Designing a minibinder against a DUF5082 domain-containing protein

The target is a DUF5082 domain-containing protein from Hyphomicrobiales.

Target sequence: MLMGLFRQRSAERDRDNDMARAERIVKLLGEIRAELEQEKNGLRQRYDRTVENASTLTFAIDGEGESDWSNRKLKDLESGMVYCEKRTKSIARFDAEIAELQGMAEKLLARRKS

Starting minibinder sequence: SLEEELEIAFEQGDPDEMIRILEEILETIEVSEEIKEIIFFLIELVRRYKRSGRSYTLVKFIITYLIRRLREEQ

A model of the two together, with the target as the first chain:
């Protein structure tokens, strides 16, 4: 009687601990996705500010106003925006991979509960 | 819509049509002064691209920004 109660309590505790571990995995993956979303939003803000600030160059490129200085400025702007675009796409790919892992972890958790 | 026509003109590589549409946006759509300044900048970038082939990627980025902003303001 007492030995059976200890085994039942120990097995129930072990099951609860393993379920908590699985829940930690699901939670961690969700936190990573939130961080990626925040980085993506920061990149969009940087992109937008770059465009908004670049319009001050209108007179430097108007008509015959081309110079080595303005050409370098436009090239620098382009490079920064290329970076923002590339990083945003990389984040989207990584987020999709994390979402797949999260789905797998949720399925494993559901099986342990049943 | 003028935003869709601008996107099509860019995809077709038609800088004269792009400029026409940008000027029509300025005449027919009420936009903030910030957006007007960006449209003026884009017109000059498109003229530069037509002249020399330079700044194609920057034109693409500014058009992408402009279309998004015009849709948000409607």
């Amino acid at each position: 009687m007492l030995m059976g109660l200890f085994r039942q309590r120990s097995a129930e505790r072990d099951r609860d601990n393993d379920m908590a571990r699985a829940e930690r995995i699901v939670k961690l993956l969700g936190e990573i996705r939130a961080e990626l979303e925040q980085e993506k939003n920061g990149l969009r803000q940087r992109y937008d500010r770059t465009v908004e600030n670049a319009s001050t160059l209108t007179f430097a490129i108007d008509g015959e106003g081309e110079s080595d200085w303005s050409n370098r400025k436009l090239k620098d702007l382009e490079s920064g925006m290329v970076y923002c675009e590339k990083r945003t796409k990389s984040i989207a790919r990584f987020d999709a991979e994390i979402a797949e892992l999260q789905g797998m972890a949720e399925k494993l958790l559901a099986r342990r509960k049943s | 819509s003028l935003e869709e026509e601008l996107e099509i003109a860019f995809e077709q590589g038609d800088p004269d049509e792009m400029i026409r549409i940008l000027e029509e946006i300025l005449e027919t759509i009420e936009v903030s002064e910030e957006i007007k300044e960006i449209i003026f900048f884009l017109i000059e970038l498109v003229r530069r691209y037509k002249r020399s082939g330079r700044s194609y990627t920057l034109v693409k980025f500014i058009i992408t920004y402009l279309i998004r902003r015009l849709r948000e303001e409607q």

Every structure and every effect on binding described here is a computed prediction, and none has been measured.

Is binding to the target preserved in the E44L/R68E mutant? It is predicted to be preserved and improved. On binder helix 3, Glu44 lies against target Ile61 and Asp62, putting two negative charges together. Leucine removes that pairing and rests against target Thr58, Phe59 and Asp62. On helix 4, binder Arg68 forms a salt bridge with target Asp48 but crowds the positive target Arg44, whereas Glu68 makes no lasting contact. The binder shifts, bringing its Phe40 onto target Phe59 and its Leu58 onto target Met81. Less repulsion and better nonpolar packing probably help, though neither substitution is tested alone. This mutant becomes the working design.

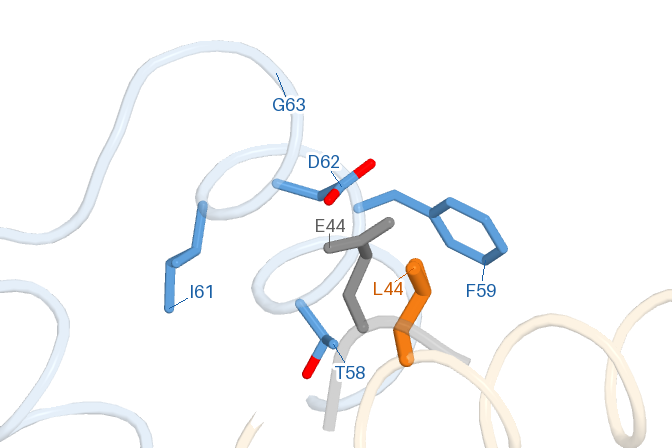
E44L is shown near target Thr58, Phe59, Ile61 and Asp62, with the old side chain gray, the new one orange and the target's residues blue. Here and below, any dashes link polar atoms that lie close in one sampled model; the discussion ignores those that don't recur across predictions.

Does R54M/R69F undermine what the working design already does well? Yes, it severely undermines predicted binding. Binder Arg54, in a loop, pairs with target Glu66, and binder Arg69 on helix 4 pairs with target Asp48. Uncharged methionine and phenylalanine cannot form these salt bridges, which may be why the mutant has no reliable placement on the target. It is set aside.

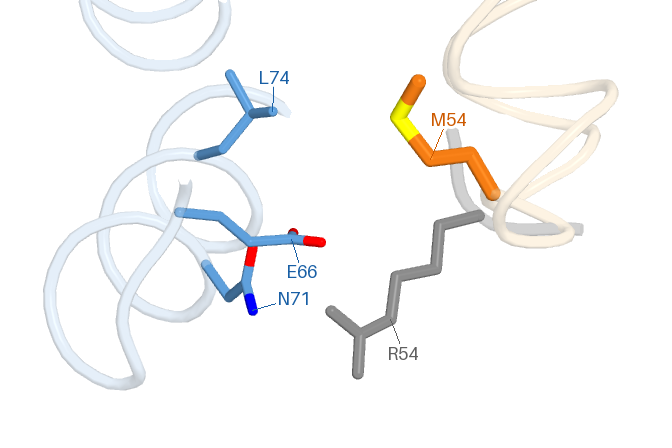
R54M is overlaid on the working design's pose beside target Glu66, Asn71 and Leu74.

If L44Y/R54Y/Y65V/E72R were made, would binding suffer? Yes, modelled binding would suffer greatly. No dependable bound structure emerges, so only the old contacts offer clues. Valine cannot supply the hydrogen bond from binder Tyr65, on helix 4, to target Asp48. Farther along that helix, E72R puts a positive charge where glutamate pairs with target Arg44, and the loop also gives up its bridge to target Glu66.

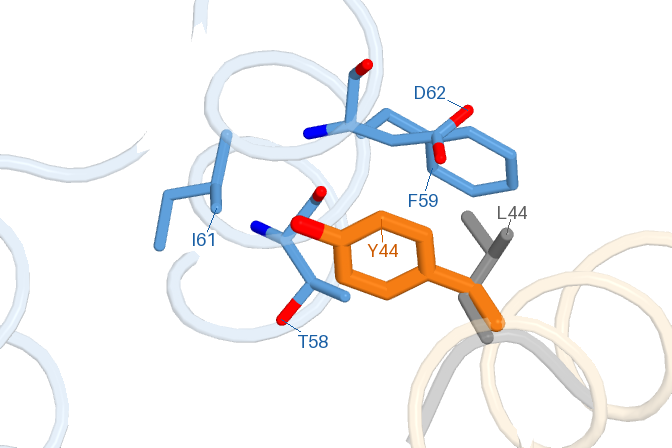
L44Y is superimposed on the working design's pose near target Thr58, Phe59 and Asp62.

Is binding preserved in R48F/L58Q/F61L/Y65F? No, it is predicted to fall sharply, and the binder's position becomes uncertain. On helix 3, binder Arg48 pairs with target Glu66, hydrogen-bonds to target Asn71 and leans on target Leu74. Phenylalanine could supply only the packing. L58Q also brings a polar amide to the nonpolar target Leu74 and Met81, another plausible cost.

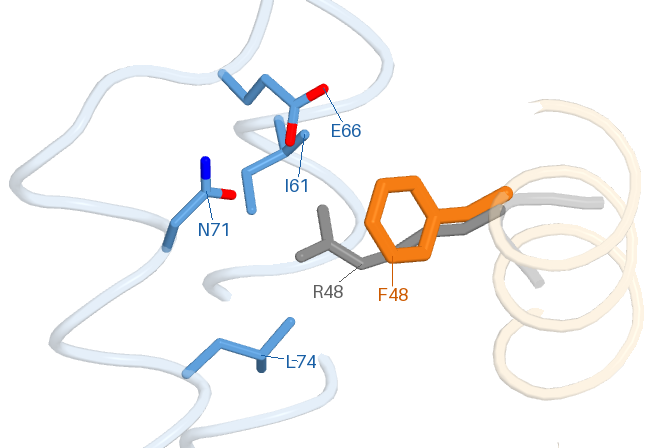
R48F is placed in the working design's pose among target Glu66, Asn71 and Leu74.

Does E37V/L45E/F61Y/E72Q undermine the working design? Yes, the prediction is far worse, with no clear binding arrangement. Binder Glu37 and Leu45, on helix 3, only graze the target, but a charge at position 45 could disturb the binder's own packing. Neutral Gln72 also cannot keep the salt bridge to target Arg44.

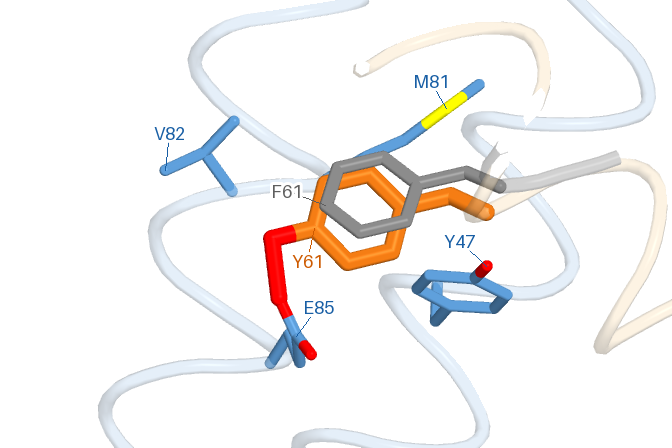
F61Y is shown with target Tyr47, Met81, Val82 and Glu85.

Would binding suffer with L58I/Y65L? Yes, it is expected to suffer badly, and no convincing complex forms. On helix 4, binder Leu58 fits against target Leu74, Glu78 and Met81, where isoleucine's different branching may fit less well. Binder Tyr65 covers target Tyr47 and Val51 while hydrogen-bonding to target Asp48, and leucine has neither its ring nor its hydroxyl. Hydrophobicity alone seems insufficient for at least one of these sites.

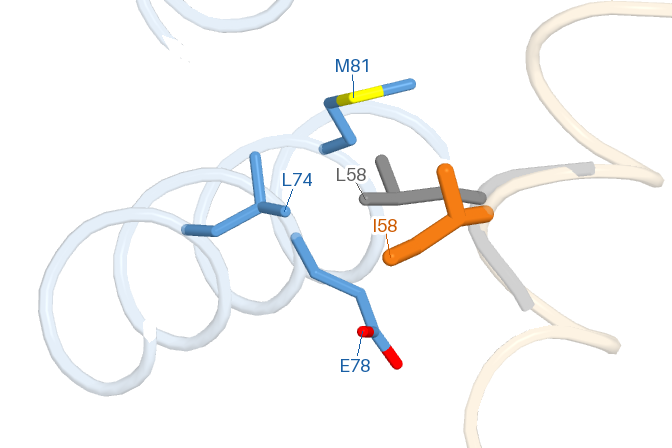
L58I is overlaid on the working design's pose against target Leu74, Glu78 and Met81.

Does binding survive F41R/T57S/Y65F/E72R? No, computed binding is greatly reduced, with no trustworthy placement. Binder Phe41, on helix 3, lies over target Ala54, Ser55 and Thr58. These small, uncharged residues probably suit a flat ring better than a charged arginine. The mutant also loses the hydroxyl that reaches target Asp48 and reverses the charge facing target Arg44.

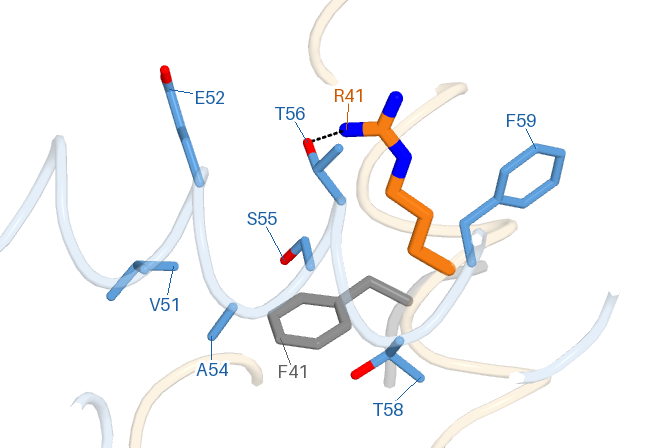
F41R is shown near target Val51, Ala54, Ser55, Thr58 and Phe59.

Does F41Q/R54S/Y65F/R69H undercut the working design? Yes, by a large predicted margin, and where it would sit is unclear. Glutamine replaces the ring at binder position 41, while serine and histidine are poor stand-ins for the arginines paired with target Glu66 and Asp48. Lost packing and lost charge pairing could both contribute.

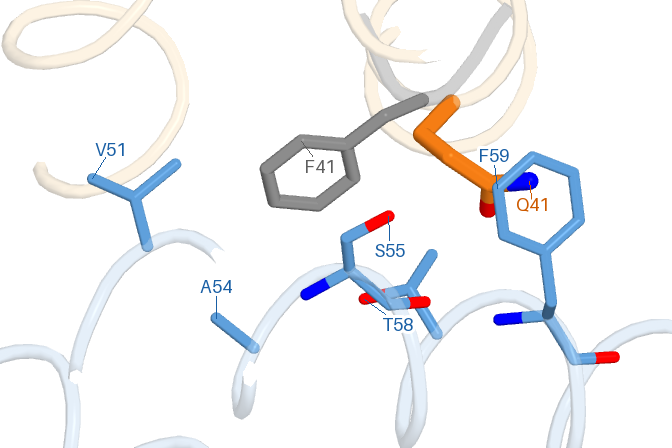
F41Q is superimposed on the working design's pose beside target Ala54, Ser55 and Thr58.

If F41I/F61Y were made, would binding suffer? Yes, predicted binding would drop steeply, leaving no well-defined complex. Isoleucine may cover the target surface around Ala54 less well than a ring does. Binder Phe61, on helix 4, touches target Met81, Val82 and Glu85, where an added hydroxyl may be hard to accommodate. Both changes look mild, and their effects cannot be separated.

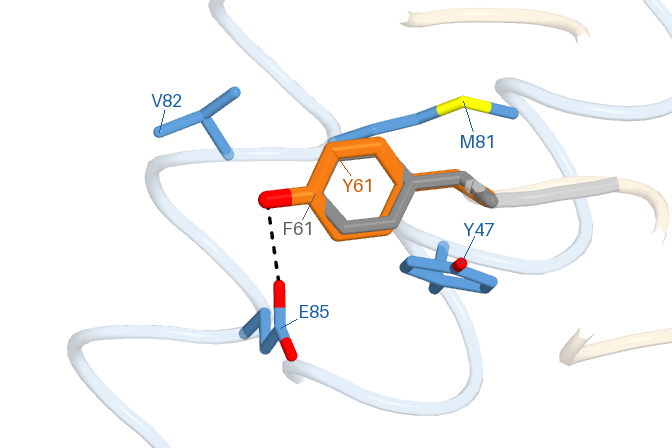
F61Y appears alongside target Tyr47, Met81, Val82 and Glu85.

Is binding preserved in E37D/R48E/F61M/E72R? No, it is modelled as much weaker, without a reliable bound position. Binder Glu48 would face target Glu66, and binder Arg72 would face target Arg44. Turning salt bridges into like-charge pairs at both ends of the interface is a likely cause.

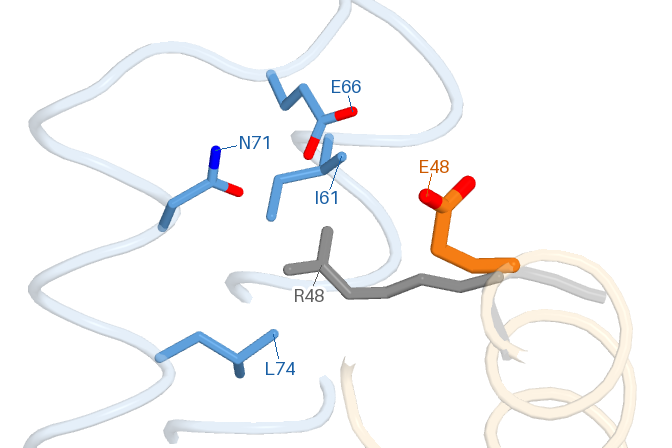
R48E is placed in the working design's pose near target Glu66, Asn71 and Leu74.

Does E34K/F40Q/Y56R/F61Q undermine what the working design does well? No, it is predicted to build on it. Binder Gln40, on helix 3, rests on target Phe59 as the phenylalanine does. Binder Gln61 keeps the contact with target Met81 but loses those with Val82 and Glu85. Binder positions 34 and 56 make no lasting contact before or after, and binder Arg69 now lies near the like-charged target Arg44. The contacts do not explain the gain, but neither ring is indispensable in this combination. This mutant becomes the working design.

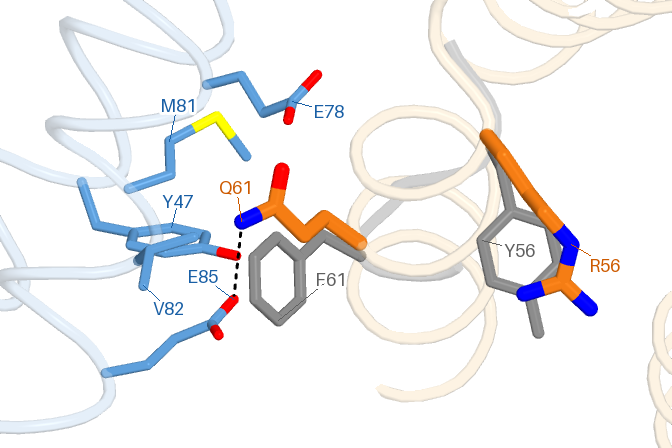
F61Q and Y56R are shown with target Tyr47, Glu78, Met81, Val82 and Glu85.

Would binding suffer with F41V/L44S/Q61W/Y65K? Yes, heavily, according to the prediction. Binder Val41 still touches target Ala54 and Ser55 but no longer reaches Thr58 or Phe59, and binder Ser44 retains only target Thr58. Binder Lys65 keeps target Tyr47 but loses Val51 and the hydrogen bond to Asp48. The larger Trp61 adds contacts with target Tyr47 and Glu85, apparently without making up for the thinner packing elsewhere. The working design stays as it is.

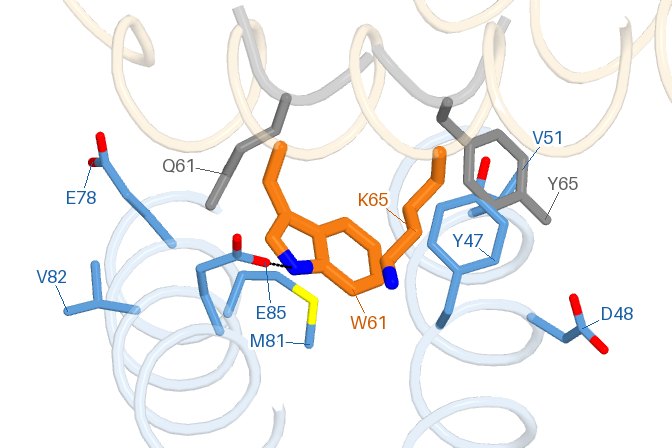
Q61W and Y65K are shown near target Tyr47, Asp48, Val51, Met81 and Glu85.

Is binding maintained in E37G/Q40N/F41I/L58F? No, expected binding is far lower, and no placement is convincing. The binder again loses its Phe41 ring, while a new ring at position 58 may crowd target Glu78 and Met81. Glycine could also loosen binder helix 3.

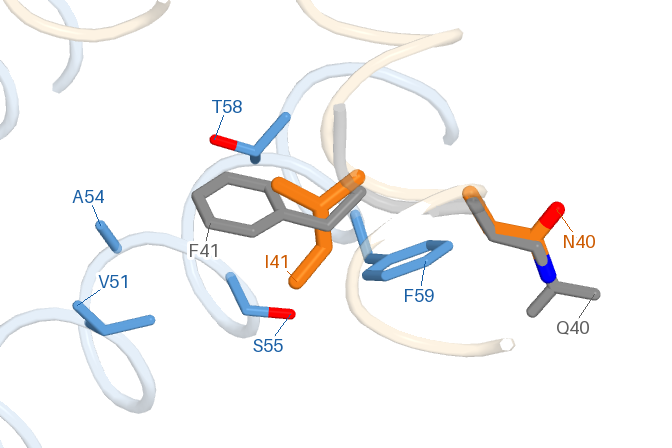
F41I and Q40N are overlaid on the working design's pose by target Ala54, Ser55, Thr58 and Phe59.

Does F41T/L45T/R48I/E72Q undermine the working design? Yes, the computed result is much poorer, with the complex left uncertain. The threonines shrink the nonpolar surface meeting target Thr58, and the other substitutions remove charges paired with target Glu66 and Arg44. Threonine and isoleucine also branch close to the backbone, which may make helix 3 less stable.

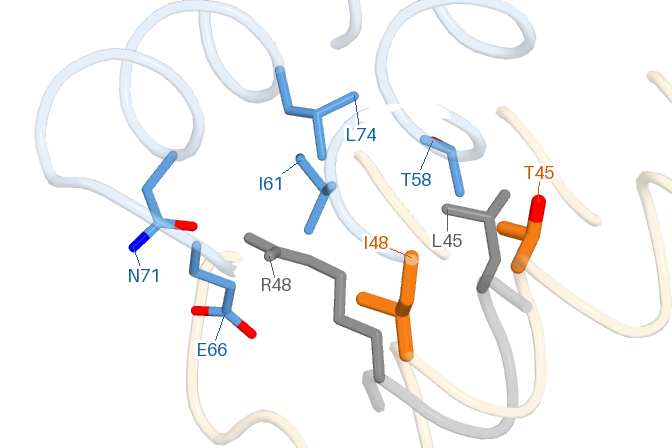
R48I and L45T are superimposed on the working design's pose near target Thr58, Glu66, Asn71 and Leu74.

If L44V/L45S/T57Y/I62L were made, would binding suffer? Yes, the predicted loss is large. Binder Val44 keeps leucine's partners, but Ser45 only brushes target Thr58, and Leu62 on helix 4 scarcely reaches target Val51. Binder position 57 trades target Glu78 for Val82, and binder Phe41 picks up target Val51. Looser packing may contribute, though these modest changes do not fully explain so large a loss.

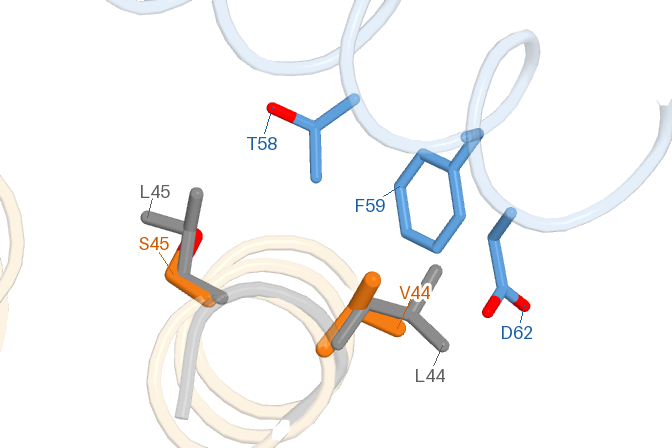
L44V and L45S are shown against target Thr58, Phe59 and Asp62.

Is binding preserved in L44F/R54K/R69N/E72V? No, modelled binding is much reduced. Binder Phe44 touches target Thr58 and Leu74, leaving Phe59 and Asp62. Binder Lys54, Asn69 and Val72 make no persistent contacts, so the like-charge pairing at position 69 disappears, but so do the salt bridges from positions 54 and 72. The binder shifts, and its Arg48 loses target Glu66 and Asn71. Losing this polar network probably outweighs any relief from repulsion.

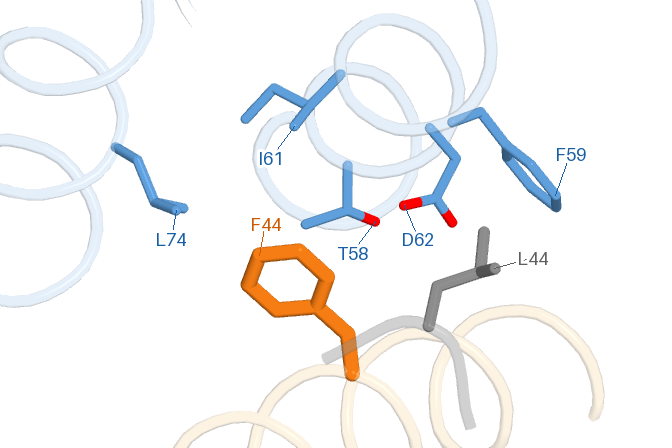
L44F is shown among target Thr58, Phe59, Ile61, Asp62 and Leu74.

Does L45T/R54Y/T57Y/L58R undermine the working design? Yes, predicted binding is far weaker, with no dependable arrangement on the target. Tyrosine cannot reproduce the salt bridge from binder Arg54 to target Glu66. Arginine at binder position 58 might seem suited to target Glu78, but it may fit poorly where leucine nestles against target Met81.

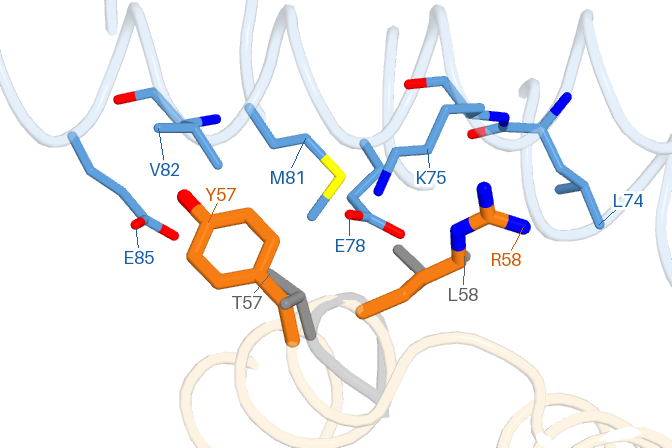
L58R and T57Y are overlaid on the working design's pose near target Leu74, Glu78, Met81 and Val82.

The best design combines E44L/R68E with E34K/F40Q/Y56R/F61Q and is predicted to bind far better than the starting minibinder, through a confidently modelled interface.

Final sequence: SLEEELEIAFEQGDPDEMIRILEEILETIEVSEKIKEIIQFLILLVRRYKRSGRSRTLVKQIITYLIERLREEQ

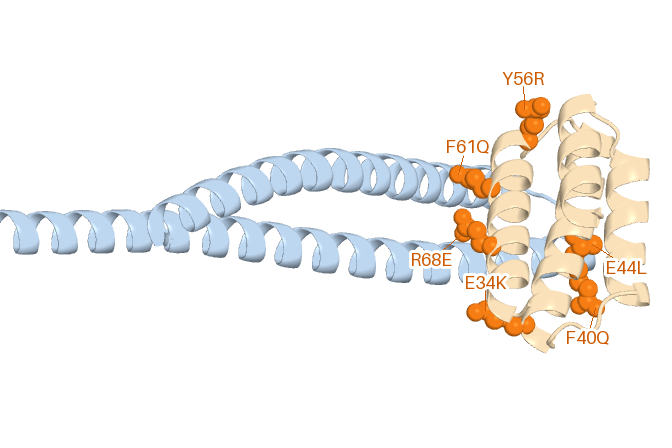
The whole final complex is shown with the target pale blue, the binder pale orange and the side chains that differ from the start as orange spheres.

The predictions favor a largely nonpolar center with complementary charges at either end, although each position's role is inferred from substitutions made in groups. On binder helix 3, they favor a phenylalanine ring at 41 over target Ala54, Ser55, Thr58 and Phe59, with leucines at 44 and 45 around target Thr58. On helix 4, they favor Thr57 and Leu58 by target Glu78 and Met81, Ile62 on target Val51, and Tyr65, which both covers target Tyr47 and Val51 and hydrogen-bonds to Asp48. Glutamine serves at binder positions 40 and 61.

At the ends, the predictions favor binder Arg48 and Arg54, joined by Arg51, around target Glu66, and binder Glu72 opposite target Arg44. They argue against reversing or removing the charges at 48, 54 and 72, placing an acid beside target Asp62, trimming the central leucines, or replacing binder Phe41 or Tyr65, even with another hydrophobic residue.